A methionine flanked by aspartates, in a loop rich in negative charge, is the most distinctive residue of this site on a GreA/GreB family elongation factor from Pseudomonadota. The binder is an antibody Fv with a heavy chain (HC) and a light chain (LC). Every structure and every verdict on binding here is computed rather than measured.

Target sequence: METVAHEIYVSGLDLARLQQLIVNARRDSDMDADYLDRLEAKLERAERVETRAVPPDIVTMNSKVELRDEEVGSVHAYTLVFPENADPANDRISVLAPLGAALLGARVHERIVWRVPTGEKQMRVEKILYQPEAAGDYHL

Starting Fv: VH: QVQLQESGPGLVEPSGTLSLTCAVSGGSISRNYNYTWVRQTPGTGLEWIGEIKNPGGTNYNPSLKSRVTISVDKSKNQFSLKLSSVIAADTAAYYCARARTDGSGYRYWGQGTLVTVSS VL: DIQMTQSPSSLSASVGDRVSITCRASQNSYLNINWYQQKPGKAPKLLINALSGFRSGVPSRVSGSGSGTDFTLTISSLQSEDFATYYCQQYVKYGSTFGQGTKVEIK

Backbone model:
């Protein structure tokens, strides 16, 4: 059970890019339609805001975040990226991947949950190490 | 339908360079995919050689890194493998493959081509 | 370095048998692992996608399970087309790595 469906902010720039990305990904037979549906639904309930008005405590595209695995207690950093910049081996996570879709719009201290073939996984957003909007990188 | 097809010489002399090309049809080489080479022997099973993202760069198996070059010719919609200074242990079936960059598996594979390193 | 240990290396079974193949990854990852089937003379075929559990075209008798570093591929009732070699695969720092393979042979 998802704990809270609450307000998610997305910049106009990110929203436009993500909507086009979903359109393109639906034509790719390699993609799981279920995850595309979930990401699309998240974007539909998101509030579009000006890039300068994005809260600094939410995960946006190209943000670097620390996630805590509360079962083990370990902390590891990940960067949320568009698919062409994905490199799972170096913790650059595509927004089209289950963890990436779950990360988008998450707030600091929020528990995120995502599904894999063997069940559900969960982590807590420990902190945001870099958010383009907070750093003034409005083109990213 | 995307299809991959390996081509190149089946016999290479020791210390020479193994050179293979993978032709991509039914789709264009694009930045959403990793274009990959894998080889196989009965004794070692599948061994990942390396990949190229276009644009975005290359990753190589550390055990082969000093001898491997993977490149893309986008005008021909092909990607290639060069393995230098070959030895008998490089005799294998060589496959090209494609996966999305998001960490999904290798969904499309070529048929494979046997390369023998022999005097 | 990062290694995947797959077991058993081979097994013999009959049509209708339940079989399980295990794979131990050397690292925990936020991704699951991929599973492939390979028949003699053919390229590997992706069975289970680590990201989404995408199973289009894969019969329901084939399933994956596991967590952390220990993963299992199960075929609940072997059919004649299931006799093949099976590989697991994980994404790792330099790219990717495969298990050694498990050959499933007819008894």
């Amino acid at each position: 059970m998802e704990t809270v469906a609450h307000e998610i902010y997305v910049s106009g720039l990110d929203l436009a890019r993500l909507q086009q990305l979903i359109v393109n990904a639906r034509r790719d037979s390699d993609m799981d339609a279920d995850y595309l549906d979930r990401l699309e639904a998240k974007l539909e309930r998101a509030e579009r805001v000006e890039t300068r008005a994005v809260p600094p405590d939410i995960v946006t595209m190209n943000s670097k975040v620390e996630l805590r695995d509360e079962e083990v207690g370990s902390v590891h950093a990940y960067t949320l990226v568009f698919p062409e910049n994905a490199d799972p081996a170096n913790d650059r996570i595509s927004v089209l991947a289950p963890l990436g879709a779950a990360l988008l719009g998450a707030r600091v201290h929020e528990r995120i949950v995502w599904r894999v073939p063997t069940g559900e996984k969960q982590m807590r957003v420990e902190k945001i190490l870099y958010q383009p909007e907070a750093a003034g990188d409005y083109h990213l | 339908q995307v299809q991959l097809q390996e081509s190149g010489p089946g016999l290479v002399e020791p210390s020479g360079t193994l050179s293979l090309t993978c032709a991509v049809s039914g789709g264009s080489i694009s930045r959403n995919y990793n274009y990959t080479w894998v080889r196989q022997t009965p004794g070692t099973g599948l061994e990942w050689i390396g990949e190229i993202k276009n644009p975005g760069g290359t990753n190589y198996n550390p055990s082969l890194k000093s001898r491997v070059t993977i490149s893309v010719d986008k005008s021909k919609n092909q990607f290639s493998l060069k393995l230098s200074s070959v030895i008998a242990a490089d005799t294998a079936a060589y496959y090209c493959a494609r996966a999305r960059t998001d960490g999904s598996g290798y969904r499309y594979w070529g048929q494979g081509t046997l390369v023998t390193v022999s005097s | 370095d990062i290694q995947m240990t797959q077991s058993p290396s081979s097994l013999s079974a009959s049509v209708g048998d339940r079989v399980s193949i295990t794979c131990r990854a050397s690292q925990n990852s936020y991704l699951n692992i991929n599973w492939y089937q390979q028949k003699p003379g053919k390229a590997p075929k992706l069975l289970i996608n680590a990201l989404s559990g995408f199973r289009s075209g894969v019969p329901s008798r084939v399933s994956g399970s596991g967590s952390g570093t220990d993963f299992t591929l199960t075929i609940s009732s072997l059919q004649s087309e299931d006799f093949a070699t099976y590989y697991c695969q994980q994404y790792v720092k330099y790219g990717s790595t495969f298990g050694q393979g498990t050959k499933v042979e007819i008894k």

Numbering is sequential along each chain. Binder residues carry an HC or LC label, and unlabelled residues belong to the target.

At the start, HC R100 and HC R107 in CDR-H3 form salt bridges with D28 and D30 of the acidic loop, respectively, and HC Y33 hydrogen-bonds to D28. LC S52 in CDR-L2 meets D32 and Y35, while LC Y30 in CDR-L1 rests against Y78, I93 and L99. Each mutant is made from, and compared with, the best design so far, called the template.

## Mutant 1: HC 100 and LC 53

Predicted affinity after HC R100->Y + LC G53->N is greatly reduced. No reliable complex emerges, so only the old contacts offer clues. HC R100 pairs with D28 and lies along D30 and M31, while LC G53 just grazes P117. A neutral tyrosine cannot keep the salt bridge, but either change could be responsible.

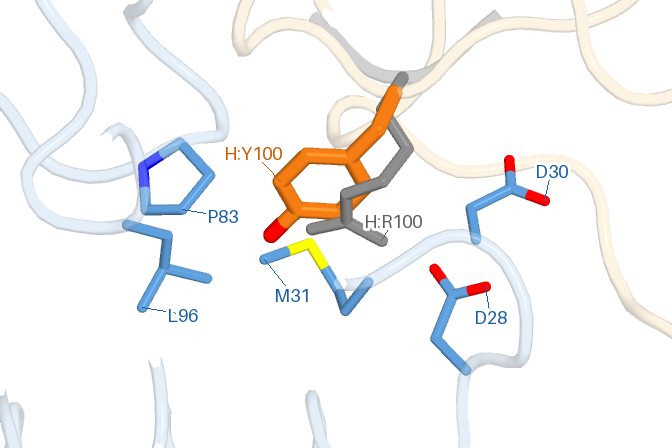
HC R100->Y near D28, D30 and M31, with the old side chain gray, the new one orange and target residues blue. The close-ups each come from a single predicted structure, whose polar contacts are dashed; some don't hold up in repeat predictions, and the text doesn't count them.

## Mutant 2: LC 52

After LC S52->Y, the binder is predicted to hold the target more tightly than the template does. The serine's hydrogen bond to D32 gives way to a ring nestled among M31, Y35, L96, A97 and P98. Covering this largely nonpolar patch probably repays the lost bond. Elsewhere, HC Y108 gains a hydrogen bond to the S29 backbone and HC K53 loses one to the A86 backbone. This mutant becomes the template.

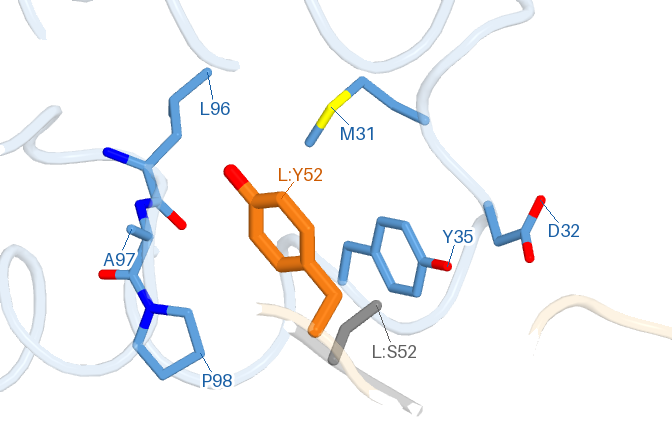
LC S52->Y with M31, D32, Y35, L96, A97 and P98.

## Mutant 3: HC 100

The call for HC R100->N is that modelled binding is sharply down. The short, neutral asparagine loses the D28 salt bridge and hardly reaches M31. The pose shifts, and HC Y33 and HC Y108 lose contacts with the same loop. Because this change stands alone, it suggests that the arginine anchors the heavy chain there. The template stays.

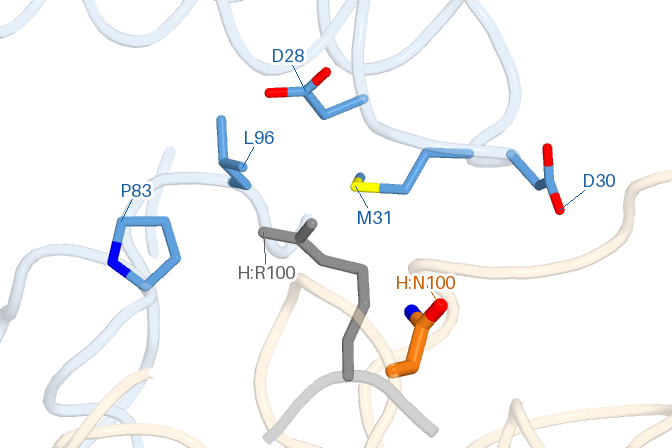
HC R100->N beside D28, D30 and M31.

## Mutant 4: HC 33, LC 30 and LC 53

HC Y33->H + LC Y30->F + LC G53->R is a large predicted loss for binding. In the template, HC Y33 hydrogen-bonds to D28, LC Y30 lies against Y78, P88, I93 and L99, and LC G53 skims Y35 and P117. The mutant cannot be placed with confidence, so its contacts cannot show which change does the harm.

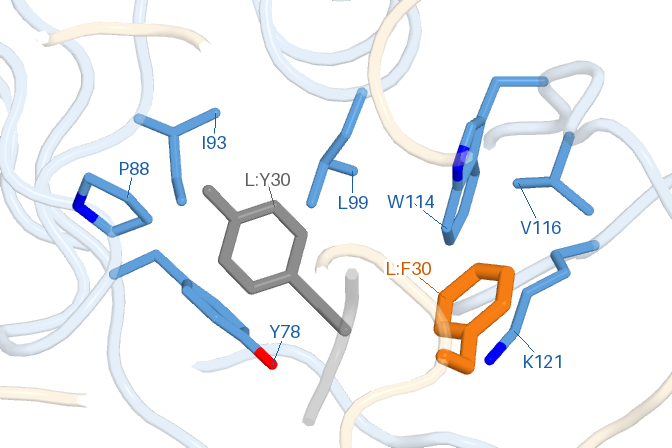
LC Y30->F laid onto the template's pose, near Y78, P88, I93 and L99.

## Mutant 5: LC 53

Computed affinity after LC G53->L is much lower. The leucine does make new contacts, with Y35, R115, V116 and P117. However, LC R55 loses its salt bridge to D32, LC S56 loses its backbone hydrogen bond to D32, and LC N32 leaves P117. Glycine's small size or backbone freedom may be what lets CDR-L2 settle against the target.

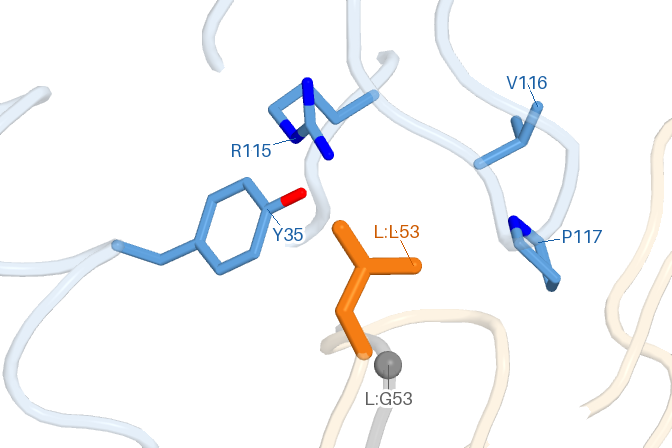
LC G53->L with Y35, R115, V116 and P117.

## Mutant 6: HC 100 and HC 102

With HC R100->M + HC D102->R, the binder is expected to grip more loosely than the template. Methionine keeps the packing against D30 and M31 but cannot pair with D28. HC R102 forms a salt bridge with D87, where the aspartate made only glancing contacts, while HC T101 and HC Y108 lose hydrogen bonds to the target's backbone. The new charge pair apparently does not cover these losses.

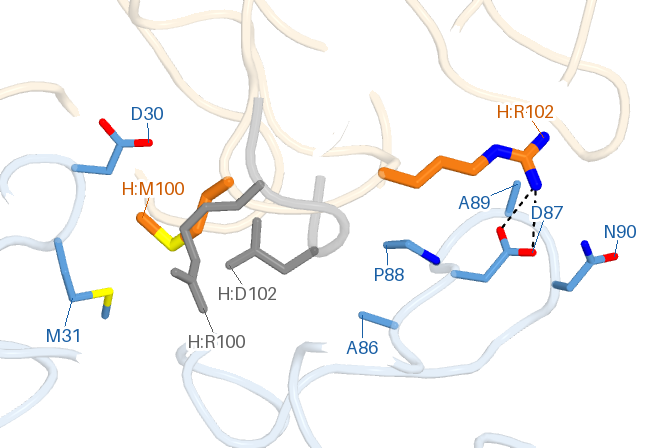
HC R100->M + HC D102->R with D30, M31, A86, D87 and P88.

## Mutant 7: LC 30

For LC Y30->V, predicted binding is about flat. Valine keeps the contact with Y78 but gives up P88, I93 and L99, and HC R107 picks up a contact with S29. The tyrosine's broader footprint therefore seems to contribute little. The template keeps LC Y30.

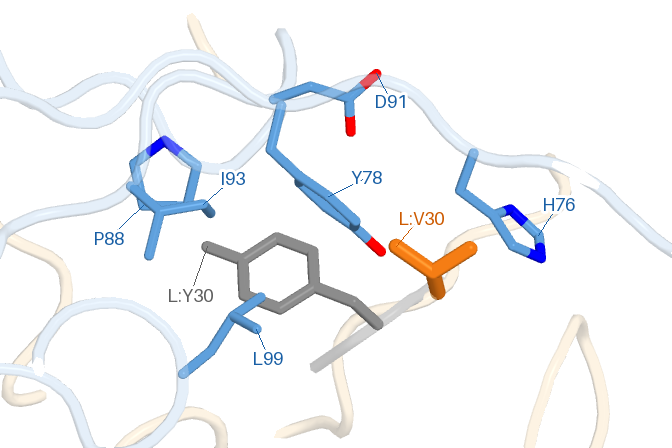
LC Y30->V near Y78, P88, I93 and L99.

## Mutant 8: HC 102 and LC 50

HC D102->G + LC A50->S is a heavy loss for computed binding, and no dependable pose is found. HC D102 only brushes A86, P88 and S94, as LC A50 does P117, so the contacts do not explain the result. An effect on loop shape is possible.

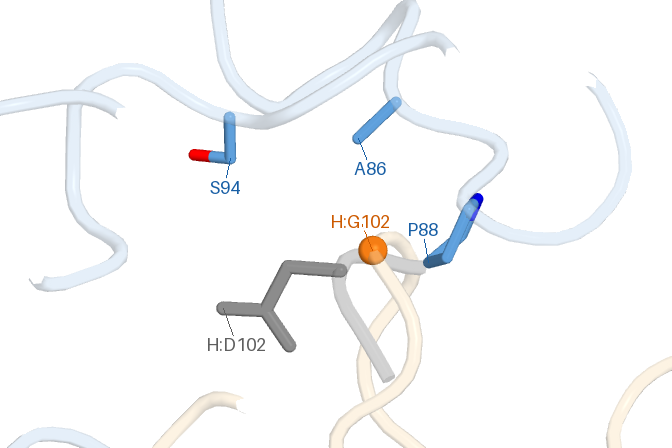
HC D102->G with A86, P88 and S94.

## Mutant 9: HC 100 and LC 49

Modelled affinity after HC R100->K + LC N49->Y falls steeply, with no trustworthy complex to inspect. Lysine keeps the charge but lacks arginine's reach and flat guanidinium group, which may matter for pairing with D28. Alternatively, tyrosine may be too bulky for a framework position that only skirts Y35 and P117.

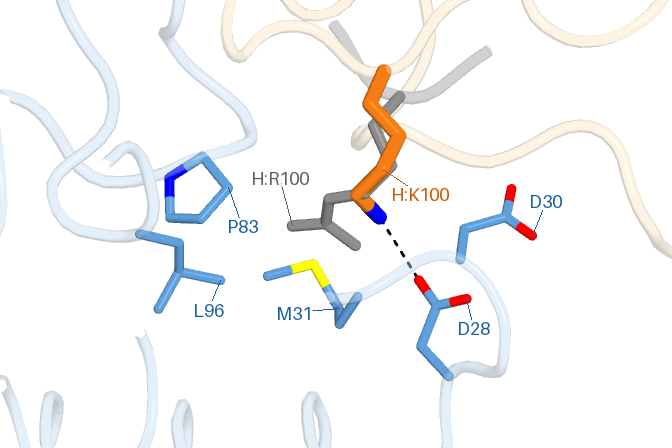
HC R100->K beside D28, D30 and M31.

## Mutant 10: LC 52

After LC Y52->K, the predicted hold on the target is far looser than the template's. Lysine lies against D32 and abandons M31, Y35, L96, A97 and P98. The heavy chain's polar contacts rearrange, including a regained salt bridge from HC R107 to D30. Even beside an acidic loop, this position seems to need nonpolar packing more than positive charge.

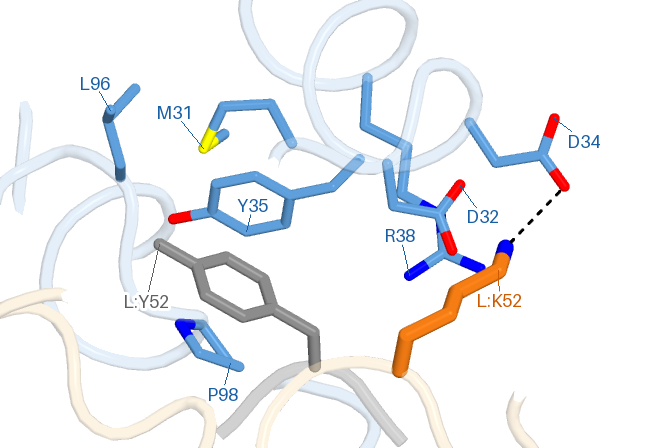
LC Y52->K with M31, D32, Y35, L96 and P98.

## Mutant 11: HC 33 and HC 102

The prediction for HC Y33->L + HC D102->N is that binding is far down. The pose is too uncertain to read. Leucine cannot supply the tyrosine's hydrogen bond to D28, which is a plausible cause, though removing the charge at HC 102 may also contribute.

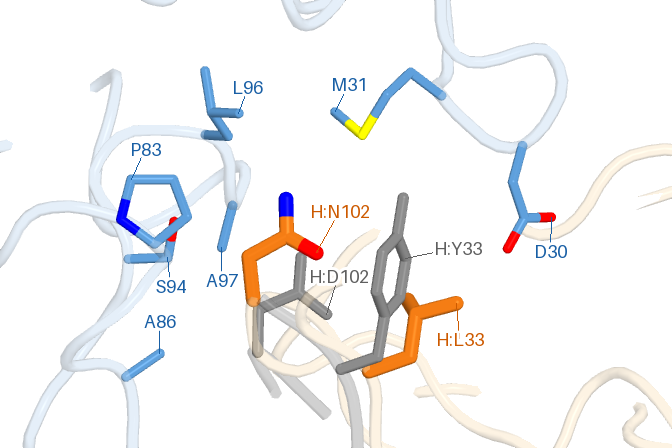
HC Y33->L + HC D102->N with D30, M31, P83, A86 and S94.

## Mutant 12: HC 104 and LC 52

HC S104->T + LC Y52->F is a predicted gain for binding. Phenylalanine touches the same residues as tyrosine did, so the hydroxyl appears dispensable. HC T104 edges up to D30 and M31, whereas the serine had no lasting contact. HC D102 gains a hydrogen bond to S94, and HC Y108 loses its bond to the S29 backbone. Neither change can be credited alone, and both enter the template.

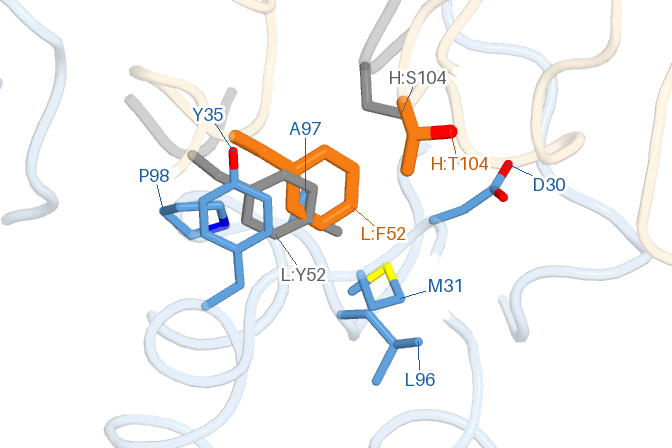
HC S104->T + LC Y52->F with D30, M31, Y35, L96, A97 and P98.

## Mutant 13: LC 30 and LC 52

Expected affinity after LC Y30->F + LC F52->Y is essentially unchanged. LC Y30 now rests on H76 in the template, and phenylalanine keeps that contact and adds M123. At LC 52, either ring covers the same patch. Neither hydroxyl looks decisive, although opposing effects could cancel. The template is retained.

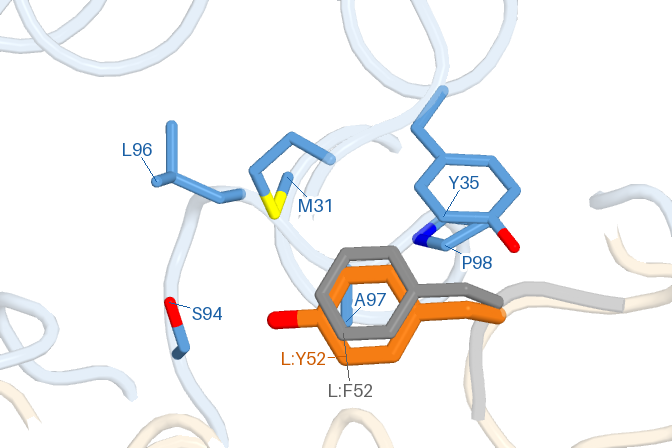
LC F52->Y among M31, Y35, L96, A97 and P98.

## Mutant 14: HC 101, HC 104 and LC 52

With HC T101->V + HC T104->Q + LC F52->S, the modelled binder holds on much more weakly than the template. Valine touches E84 but lacks the hydroxyl that bonded to the P83 backbone. Glutamine reaches M31 and hydrogen-bonds to Y35, while serine keeps only Y35 of the ring's partners. The missing ring and backbone bond are both likely costs.

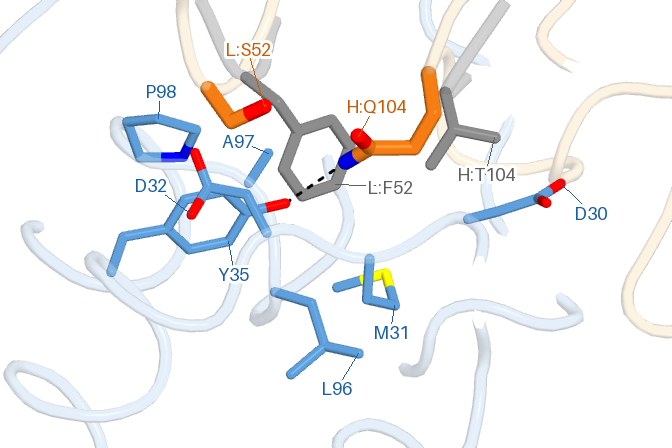
HC T104->Q + LC F52->S with M31, Y35, L96, A97 and P98.

## Mutant 15: HC 108 and LC 52

The call for HC Y108->H + LC F52->I is that computed binding drops a long way. Histidine hydrogen-bonds to D30 in place of the tyrosine's bond to S29. Isoleucine finds no stable contact, and nearby LC L51, LC F54 and LC S56 also lose contacts. This suggests that hydrophobicity without a flat ring is insufficient at LC 52, though the histidine may share the blame.

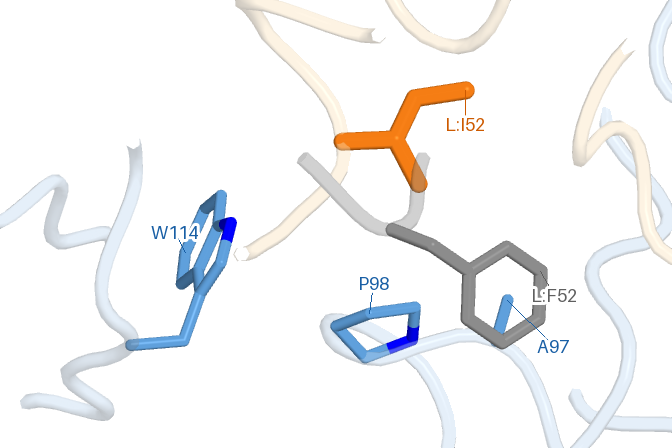
LC F52->I near A97, P98 and W114, with the old binder laid onto the new pose.

## Mutant 16: HC 106, HC 107 and LC 30

HC Y106->P + HC R107->K + LC Y30->F is a gain for predicted binding. Neither residue at HC 106 steadily touches the target, and LC F30 keeps the H76 contact. HC K107 stays against D30, lacks the arginine's salt bridge to D32, and hydrogen-bonds to the backbone of S29 rather than D30.

HC T104 now sits against M31 and Y35, and HC Y33 against D30, while LC F52 leaves M31 and HC D102 loses its bond to S94. Proline may reshape CDR-H3, but its effect is not isolated. All three changes are carried forward.

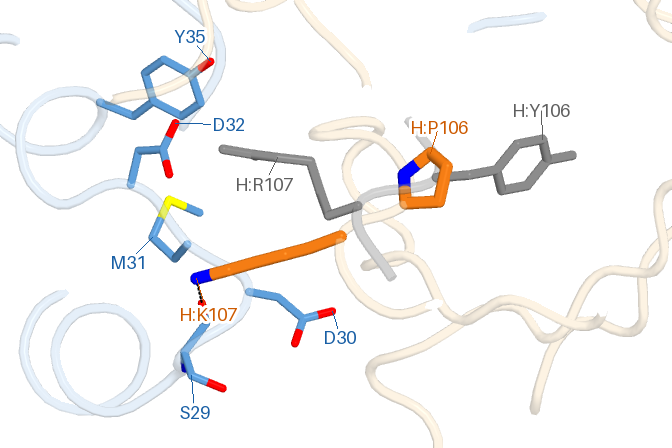
HC Y106->P + HC R107->K with S29, D30, M31, D32 and Y35.

## What the target wants

Mutant 16 is the best design overall and is predicted to bind far better than the start. It carries HC S104->T + HC Y106->P + HC R107->K + LC Y30->F + LC S52->F.

Final Fv: VH: QVQLQESGPGLVEPSGTLSLTCAVSGGSISRNYNYTWVRQTPGTGLEWIGEIKNPGGTNYNPSLKSRVTISVDKSKNQFSLKLSSVIAADTAAYYCARARTDGTGPKYWGQGTLVTVSS VL: DIQMTQSPSSLSASVGDRVSITCRASQNSFLNINWYQQKPGKAPKLLINALFGFRSGVPSRVSGSGSGTDFTLTISSLQSEDFATYYCQQYVKYGSTFGQGTKVEIK

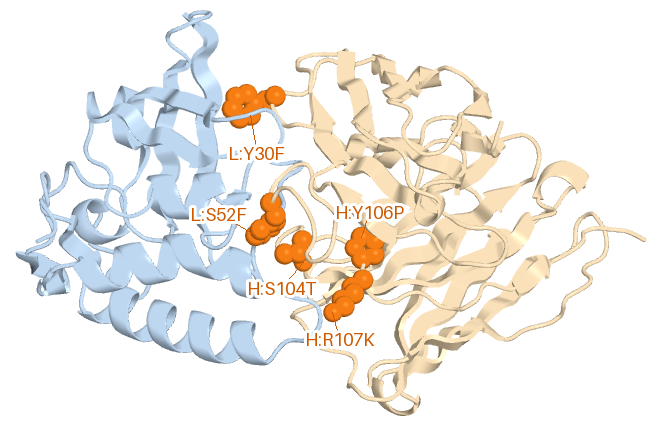
The final complex, with the target pale blue, the binder pale orange and side chains that differ from the start as orange spheres.

The predictions favor two anchors: an arginine at HC 100, pairing with D28 and lying along D30 and M31, and a phenylalanine or tyrosine at LC 52, covering Y35, L96, A97 and P98. Around them, the best model meets the acidic loop with hydrogen bond donors and positive charges from HC Y33, HC R98, HC K107, HC Y108 and LC R55, while HC T101 bonds to the P83 backbone. HC T104, HC P106 and HC K107 are favored only as parts of combinations. LC 30 is more forgiving, accepting tyrosine, phenylalanine or valine.

The predictions argue against replacing HC R100, removing the ring at LC 52 or adding bulk at LC G53. Replacing HC Y33 also looks risky, though it is never changed alone. On this surface, new contacts are not expected to make up for a lost anchor.